Design review: a minibinder against an Actinomycetota antibiotic biosynthesis monooxygenase

The target is an antibiotic biosynthesis monooxygenase from Actinomycetota, possibly a single domain of the full protein. Its site combines a helical surface with an adjoining loop and strands.

Target sequence: MSLVVVAHIRAKEGQEAALEEALSALVLASHDEEGCIAYALHRNVEDPRDFSTVEQWASPEAIGAHFETDHLQAVLARAEELLDGAPDIRTYAAIPVGGEKGAL

Starting binder, 69 residues: DDEKIYKKIKKQLDKVKPNSLALKLLKKAAKKVLKEFKEAIKKGDKKRRKKLKKKLKPYQWFFKWYIKQ

In silico complex, binder last:
């Protein structure tokens, strides 16, 4: 079945707007990938440096392909400039409960 | 030289201990770039070696956070 990826990404102080812009471009480009079911960006309402993504991918192979894309690598190339440490990236299998509201 | 750089990056990547499937797949992507770098060295392809070396630098930065000392 599909896989869910949750990433927590922290901007360097003063880089919040630049990181949001870079992540927004990454999200838009990722929507064009065949294996991308969903890719959503969030900002912590209490800390503007703290972002999260919630992503859904058709397979592990789709995640692997995502990491090889030019749009992912473009953000990676700027990571030292923009990020305060490496993202926390975790992978989950969905546990579908209920109908539409239980689906990501 | 680039052969020495290749060996250094390979040693660093081999120390990476991913704690999630996503990080394991990202490490696999980095190893693929590293393999291309090795092949470009073998072919004497100076432009491709330089491009791939630049491409490897962000992976080195990223994965230092996942290397245990």
């Amino acid at each position: 079945m599909s896989l869910v990826v949750v990433a927590h990404i922290r901007a360097k102080e003063g880089q919040e707007a630049a990181l949001e812009e870079a992540l927004s471009a990454l999200v838009l480009a990722s929507h064009d990938e065949e294996g991308c079911i969903a890719y959503a960006l969030h900002r912590n309402v209490e800390d503007p440096r703290d972002f999260s993504t919630v992503e859904q991918w058709a397979s592990p192979e789709a995640i692997g392909a995502h990491f090889e894309t030019d749009h992912l690598q473009a953000v990676l190339a700027r990571a030292e400039e923009l990020l305060d440490g490496a993202p926390d990236i975790r992978t989950y299998a969905a546990i579908p409960v209920g109908g539409e509201k239980g689906a990501l | 030289d680039d052969e020495k750089i290749y060996k250094k990056i390979k040693k660093q990547l081999d120390k990476v201990k991913p704690n999630s499937l996503a990080l394991k797949l990202l490490k696999k992507a980095a190893k693929k770039v590293l393999k291309e770098f090795k092949e470009a060295i073998k072919k004497g392809d100076k432009k491709r070696r330089k491009k791939l070396k630049k491409k490897l630098k962000p992976y080195q930065w990223f994965f230092k956070w996942y290397i245990k000392q």

The binder's second helix lies against target P60, I63, F67, E68, I89 and T91, while its third helix runs from target Q73 to P87. All structures and binding changes described here are computed, and none has been checked by measurement. Each mutant carries one replacement and is compared with the parent sequence, the most favorable design up to that point.

1. A22L alters the second helix, where binder A22 rests against target F67 and I89 and makes a backbone hydrogen bond to T91. The prediction is a large regression. Leucine still meets F67 and I89, but the T91 bond disappears, as do binder S20's hydrogen bond to the I89 backbone and the contacts of binder L23 with I89 and L25 with P60. The larger side chain probably wedges this end of the helix away from the target.

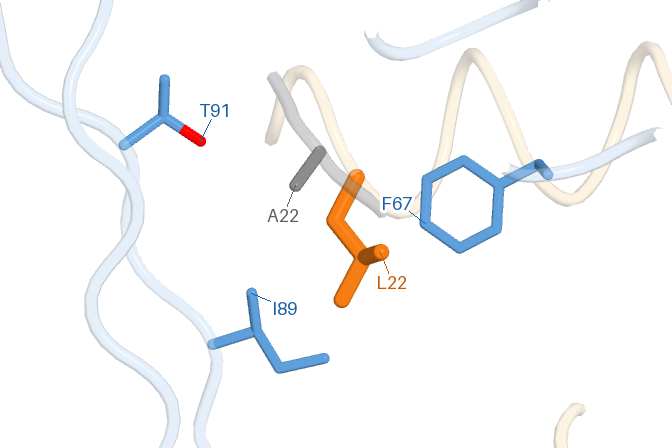
A22L beside target F67, I89 and T91, with the old side chain gray, the new one orange and target residues blue. Each close-up shows one of several predicted models, with close polar atoms joined by dashes; the description keeps to bonds found in a majority of the models.

2. W65F alters the third helix, where binder W65 lies over target G85 and A86. The modeled complex suggests tighter binding, and this mutant becomes the parent sequence. Phenylalanine covers the same residues, so the contacts alone do not explain the gain. Its smaller flat ring may sit more comfortably on a loop that offers little besides backbone and a methyl group.

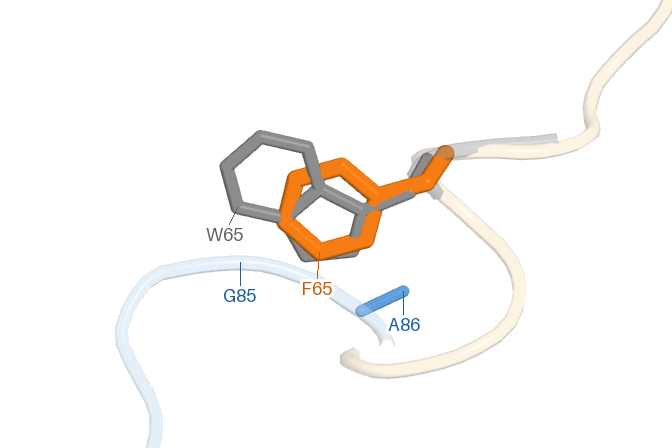
W65F with target G85 and A86.

3. L21Y replaces a binder leucine that touches target T91 near the start of the second helix. Swapping in tyrosine is expected to leave a weaker binder. The ring reaches target P60 as well as T91, while binder K32, farther along, loses its packing against target E68. Accommodating the ring may shift the helix unfavorably.

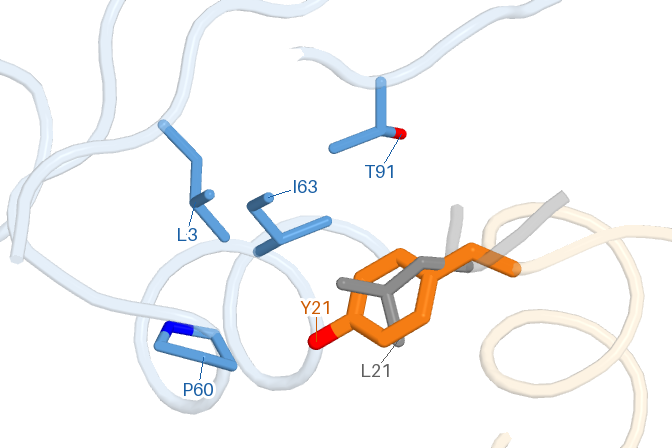
L21Y with target L3, P60, I63 and T91.

4. L25M replaces the binder leucine nestled among target P60, I63, G64 and F67. Predicted binding is impaired. Methionine reaches all the same residues, leaving no obvious cause, although its flexible, unbranched chain may fill this nonpolar patch less snugly and cost more to hold still.

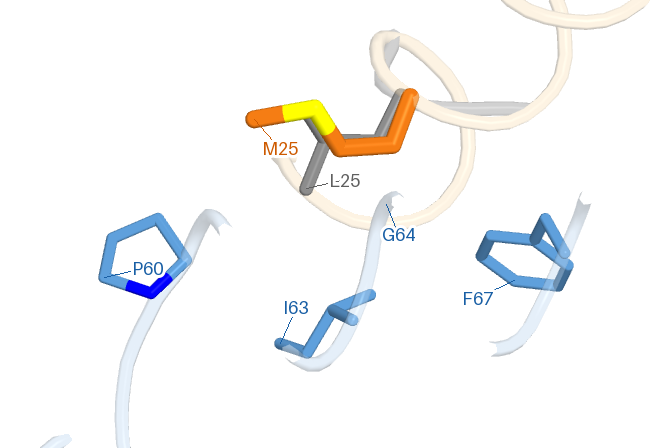
L25M with target P60, I63, G64 and F67.

5. V33T changes a second-helix binder residue that has no lasting contact with the target. The computed result is an improvement, and V33T joins W65F in the parent sequence. Threonine does not engage the target either, and packing is lost between binder K32 and target E68 and between binder Y59 and target Q73. The contacts do not account for the benefit, which may arise within the binder itself.

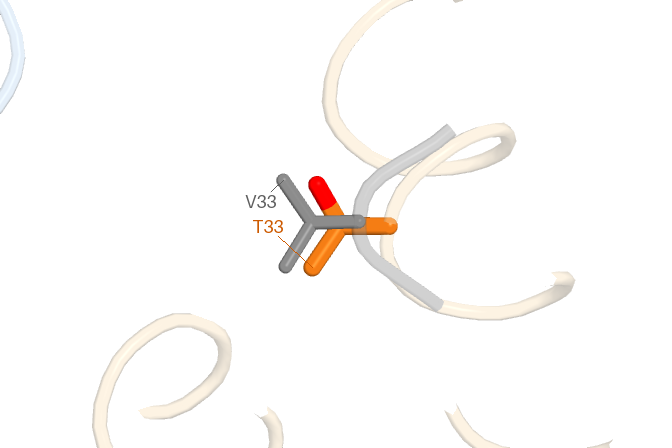
V33T, with no target residue near enough to be drawn.

6. L23D puts a negative charge where binder L23 leans on target I89, a strand residue. The model indicates much looser binding. Aspartate leaves I89, the hydrogen bonds from binder S20 to I89 and A22 to T91 vanish, and binder L21 loses its contact with target P60. New contacts of binder A22 with I89 and L25 with G64 do not compensate. Nonpolar packing at position 23 probably holds this segment in place for hydrogen bonding.

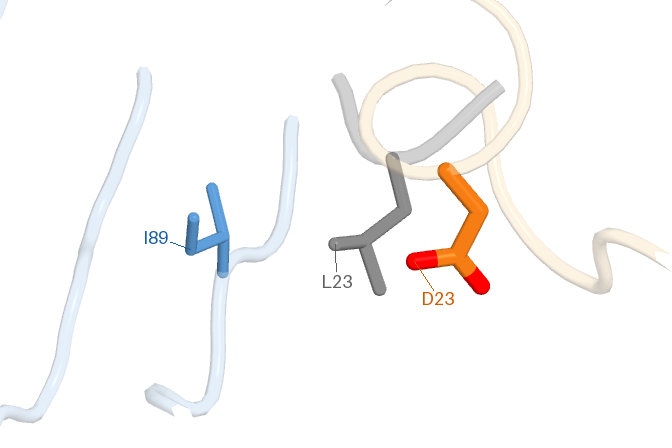
L23D with target I89.

7. K28E reverses the charge of a second-helix binder lysine that makes no consistent target contact. The swap is predicted to leave a binder of about equal strength, so the parent sequence keeps K28. Glutamate also stays clear of the target, which likely explains why the sign of the charge matters little here.

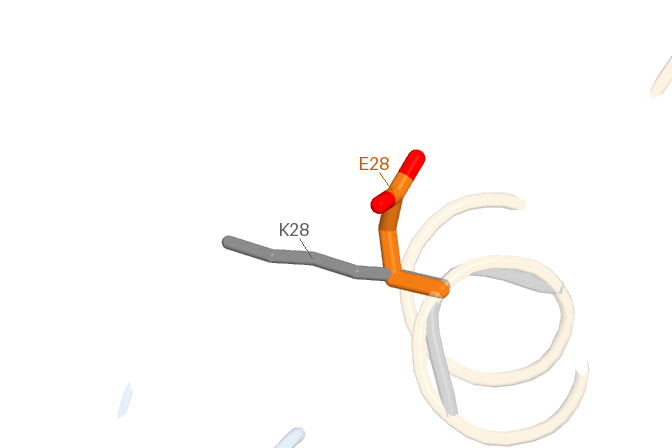
K28E, with no target residue close enough to be shown.

8. K55M removes the charge from binder K55, which lies against target Q73 from the third helix. Predicted binding is essentially unchanged, and the lysine stays. Methionine only grazes Q73, suggesting that neither the positive charge nor that contact contributes much.

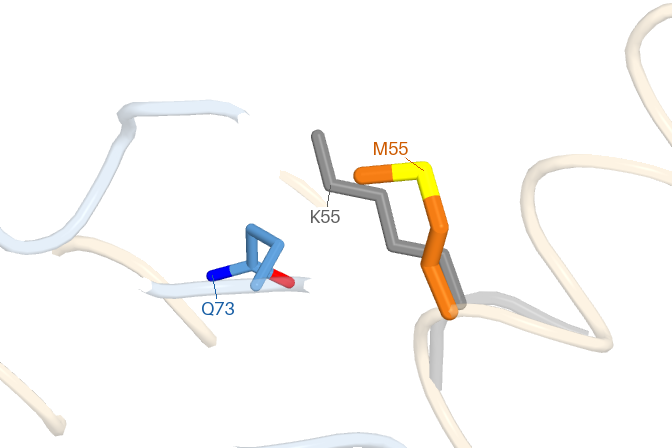
K55M with target Q73.

9. L21T shortens binder L21, which in the current parent sequence touches both target P60 and T91. The calculation shows no real change, and leucine is retained. Threonine keeps T91 but gives up P60. The P60 contact therefore seems dispensable, and a small branched side chain with a methyl group appears sufficient.

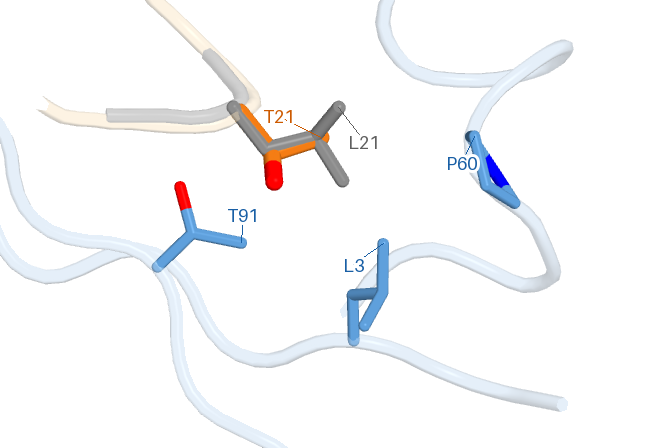
L21T with target L3, P60 and T91.

10. K55F places an aromatic ring where binder K55 meets target Q73. The modeled complex points to looser binding. Phenylalanine only brushes Q73, and binder L21 loses target P60. Methionine has an equally faint contact without a predicted penalty, so the bulk or rigidity of the ring is a likelier cause than the loss of charge.

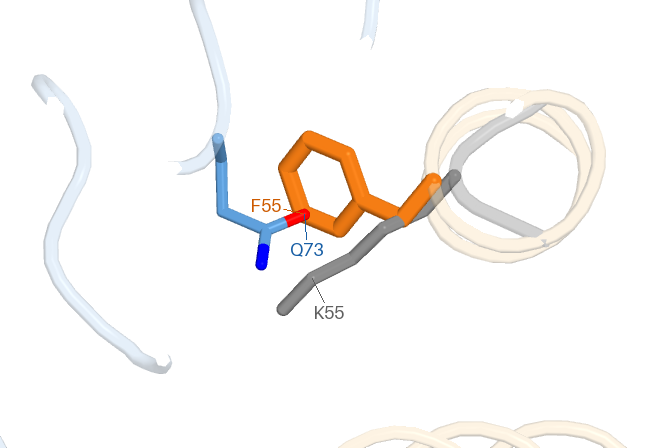
K55F with target Q73.

11. L26V trims binder L26, which sits against target F67. Valine is expected to make the binder much weaker. It still touches F67, but binder A22 loses F67, L21 loses P60 and S20 loses its hydrogen bond to I89. Contacts form instead from binder A22 to I89, L25 to G64 and W61 to L83. The helix probably resettles around a shorter side chain that is also less suited to helical backbones.

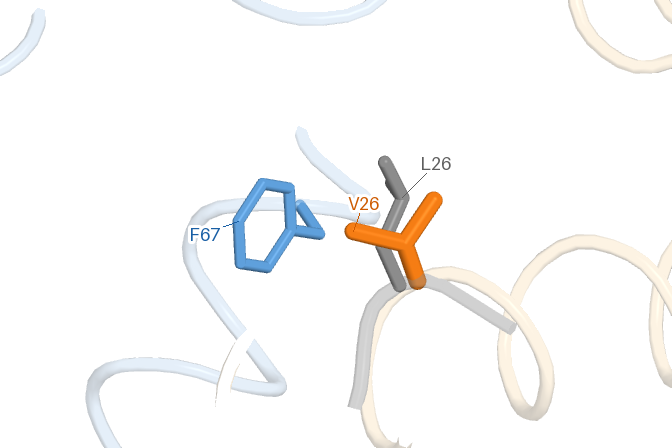
L26V with target F67.

12. Y66W replaces binder Y66, which contacts target A86 and hydrogen bonds to the backbone of P87. Computed binding is impaired. Tryptophan preserves the A86 contact but not the hydrogen bond. Tyrosine's hydroxyl is presumably well placed to reach the target backbone, a geometry that the indole does not reproduce.

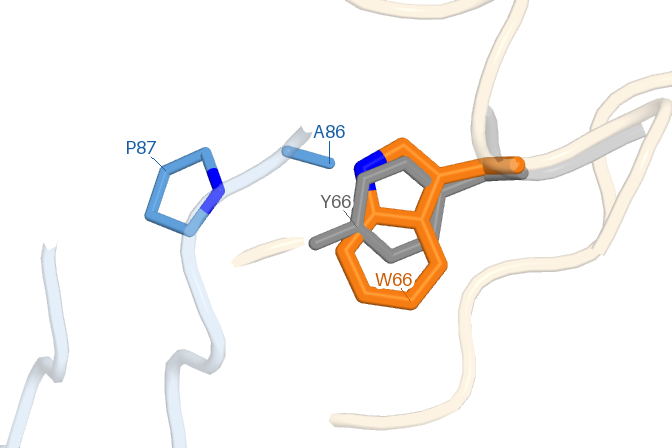
Y66W with target A86 and P87.

13. A29Y enlarges binder A29, which in the parent sequence makes only glancing contact with target E68. The prediction is a regression. Tyrosine presses against both E68 and Q73, so added contact is not enough to help. The ring may be too large for this gap, or may shield those polar groups from water without compensation.

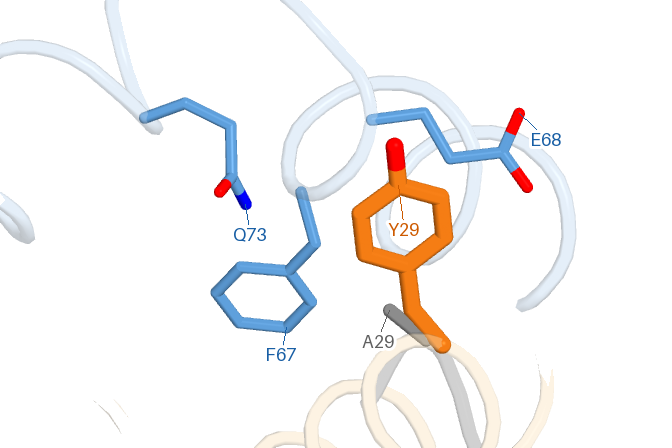
A29Y with target F67, E68 and Q73.

14. L23Q puts a neutral polar side chain in place of the binder leucine on target I89. The model suggests far looser binding. As with aspartate, position 23 leaves I89, both hydrogen bonds from binder S20 and A22 are lost, and L21 parts from P60. Binder A22 gains I89, L25 gains G64 and F62 gains A79, without making up the difference. The shared problem appears to be the loss of leucine's nonpolar packing, whether or not a charge is introduced.

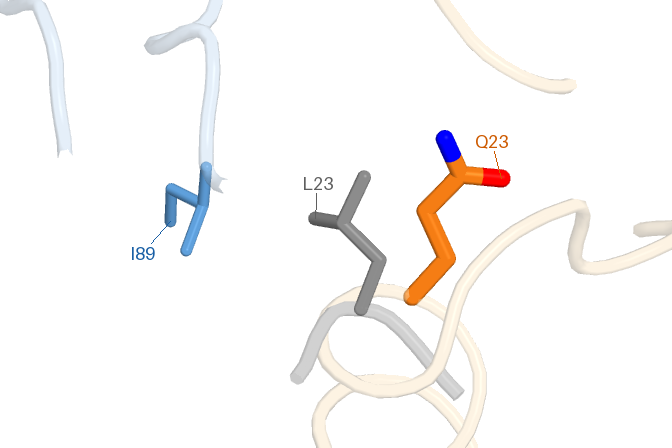
L23Q with target I89.

15. L21N introduces an amide where binder L21 touches target P60 and T91. Swapping it in is predicted to give a much weaker binder. Asparagine retains only T91, but so does the tolerated threonine, so the contacts do not explain the difference. The position may prefer a compact side chain with some nonpolar surface, which leucine and threonine both offer.

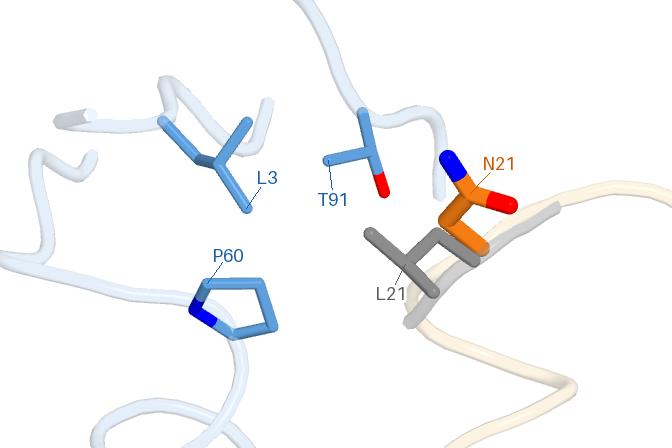
L21N with target L3, P60 and T91.

16. L26Y enlarges the binder leucine resting on target F67. Binding is impaired in the model. Tyrosine contacts I63 and F67, but binder A22 and L25 both lose F67, and L21 loses P60. Meanwhile binder A29 gains E68, Y59 gains F67 and K55 hydrogen bonds to the E68 backbone. Since both smaller and larger replacements disturb the neighbors, leucine seems to be the size that lets them share F67.

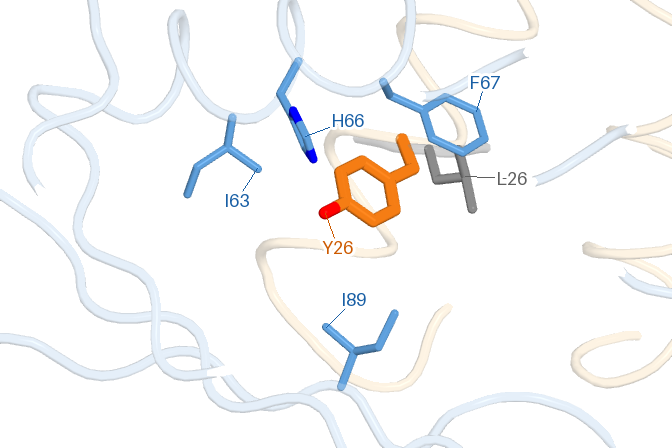
L26Y with target I63, H66, F67 and I89.

17. F65I removes the ring from binder F65, which covers target G85 and A86. The computed outcome is a large regression. Isoleucine touches the same pair, yet on the other side of the interface binder S20 and A22 lose their hydrogen bonds and L23 leaves I89, which A22 now contacts. A flat ring may be needed against this loop to keep the whole binder seated, with phenylalanine fitting better than tryptophan.

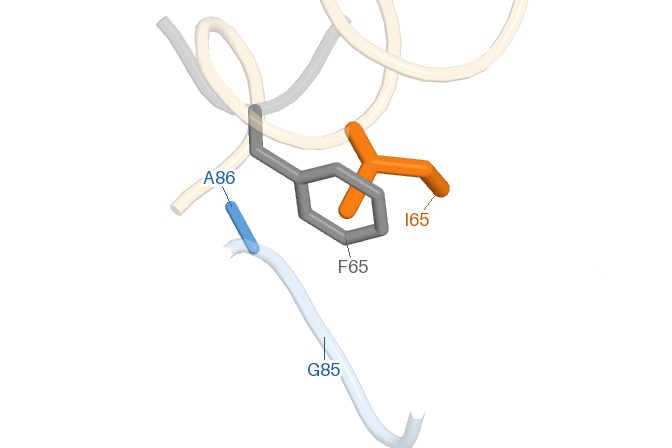
F65I with target G85 and A86.

18. A29V adds branching to binder A29, which only skims target E68. The modeled complex suggests tighter binding, and A29V is carried into the parent sequence. Valine makes fuller contact with E68, plausibly along the nonpolar part of the glutamate. It seems to fill a small gap without the bulk of tyrosine, which extends to Q73.

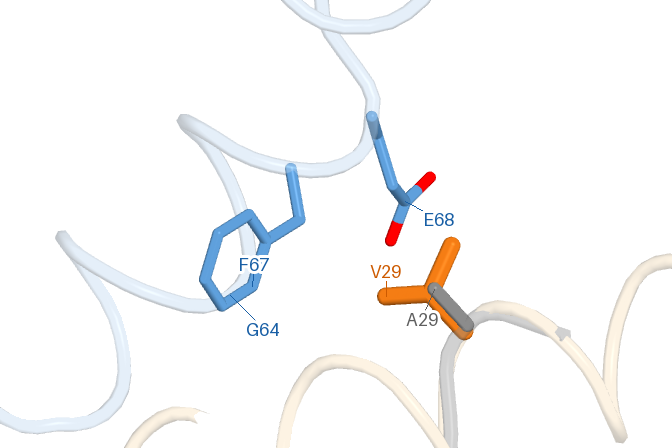
A29V with target G64, F67 and E68.

19. K32D reverses the charge of binder K32, which forms a salt bridge with target E68. The swap is expected to leave a binder of about the same strength, and K32 is kept. Aspartate places a like charge near E68 at no evident cost. The pair is probably exposed enough for water to screen both attraction and repulsion.

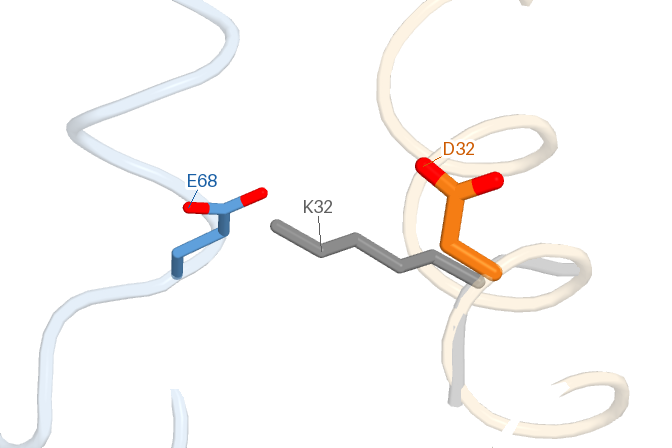
K32D with target E68.

The best design overall is A29V+V33T+W65F. It is predicted to bind far better than the starting binder, and its interface is modeled with confidence.

Final sequence: DDEKIYKKIKKQLDKVKPNSLALKLLKKVAKKTLKEFKEAIKKGDKKRRKKLKKKLKPYQWFFKFYIKQ

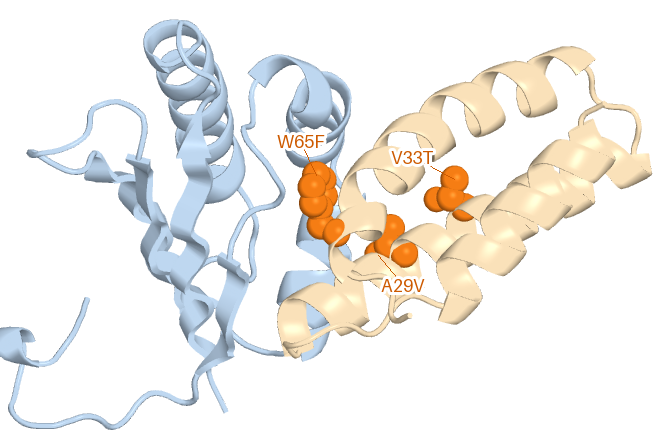
The final complex, with the target pale blue, the binder pale orange and the side chains that differ from the start as orange spheres.

Against this target, the predictions favor closely sized nonpolar side chains along the binder's second helix: alanine at 22 beside target F67, leucine at 23 on I89, leucine at 25 among P60, I63 and F67, leucine at 26 on F67, and valine at 29 against E68. Position 21 accepts leucine or threonine. The hydrogen bonds from binder S20 to target I89 and from A22 to T91 look worth protecting, since most of the large predicted losses break one or both.

On the third helix, the predictions favor phenylalanine at 65 over target G85 and A86, and tyrosine at 66 for its hydrogen bond to P87. Binder P58, Y59, W61 and F62 complete the interface from target Q73 to P87, although no mutant tests them. Threonine is preferred to valine at binder position 33, for reasons the contacts do not reveal.

The models argue against extra bulk at binder position 22, polar side chains at 23, asparagine at 21, methionine at 25, valine at 26, isoleucine at 65, and aromatic rings at 21, 26, 29 or 55. Charge changes at 28, 32 and 55 can be made with little predicted effect, so shape and nonpolar fit appear to matter more here than charge pairing.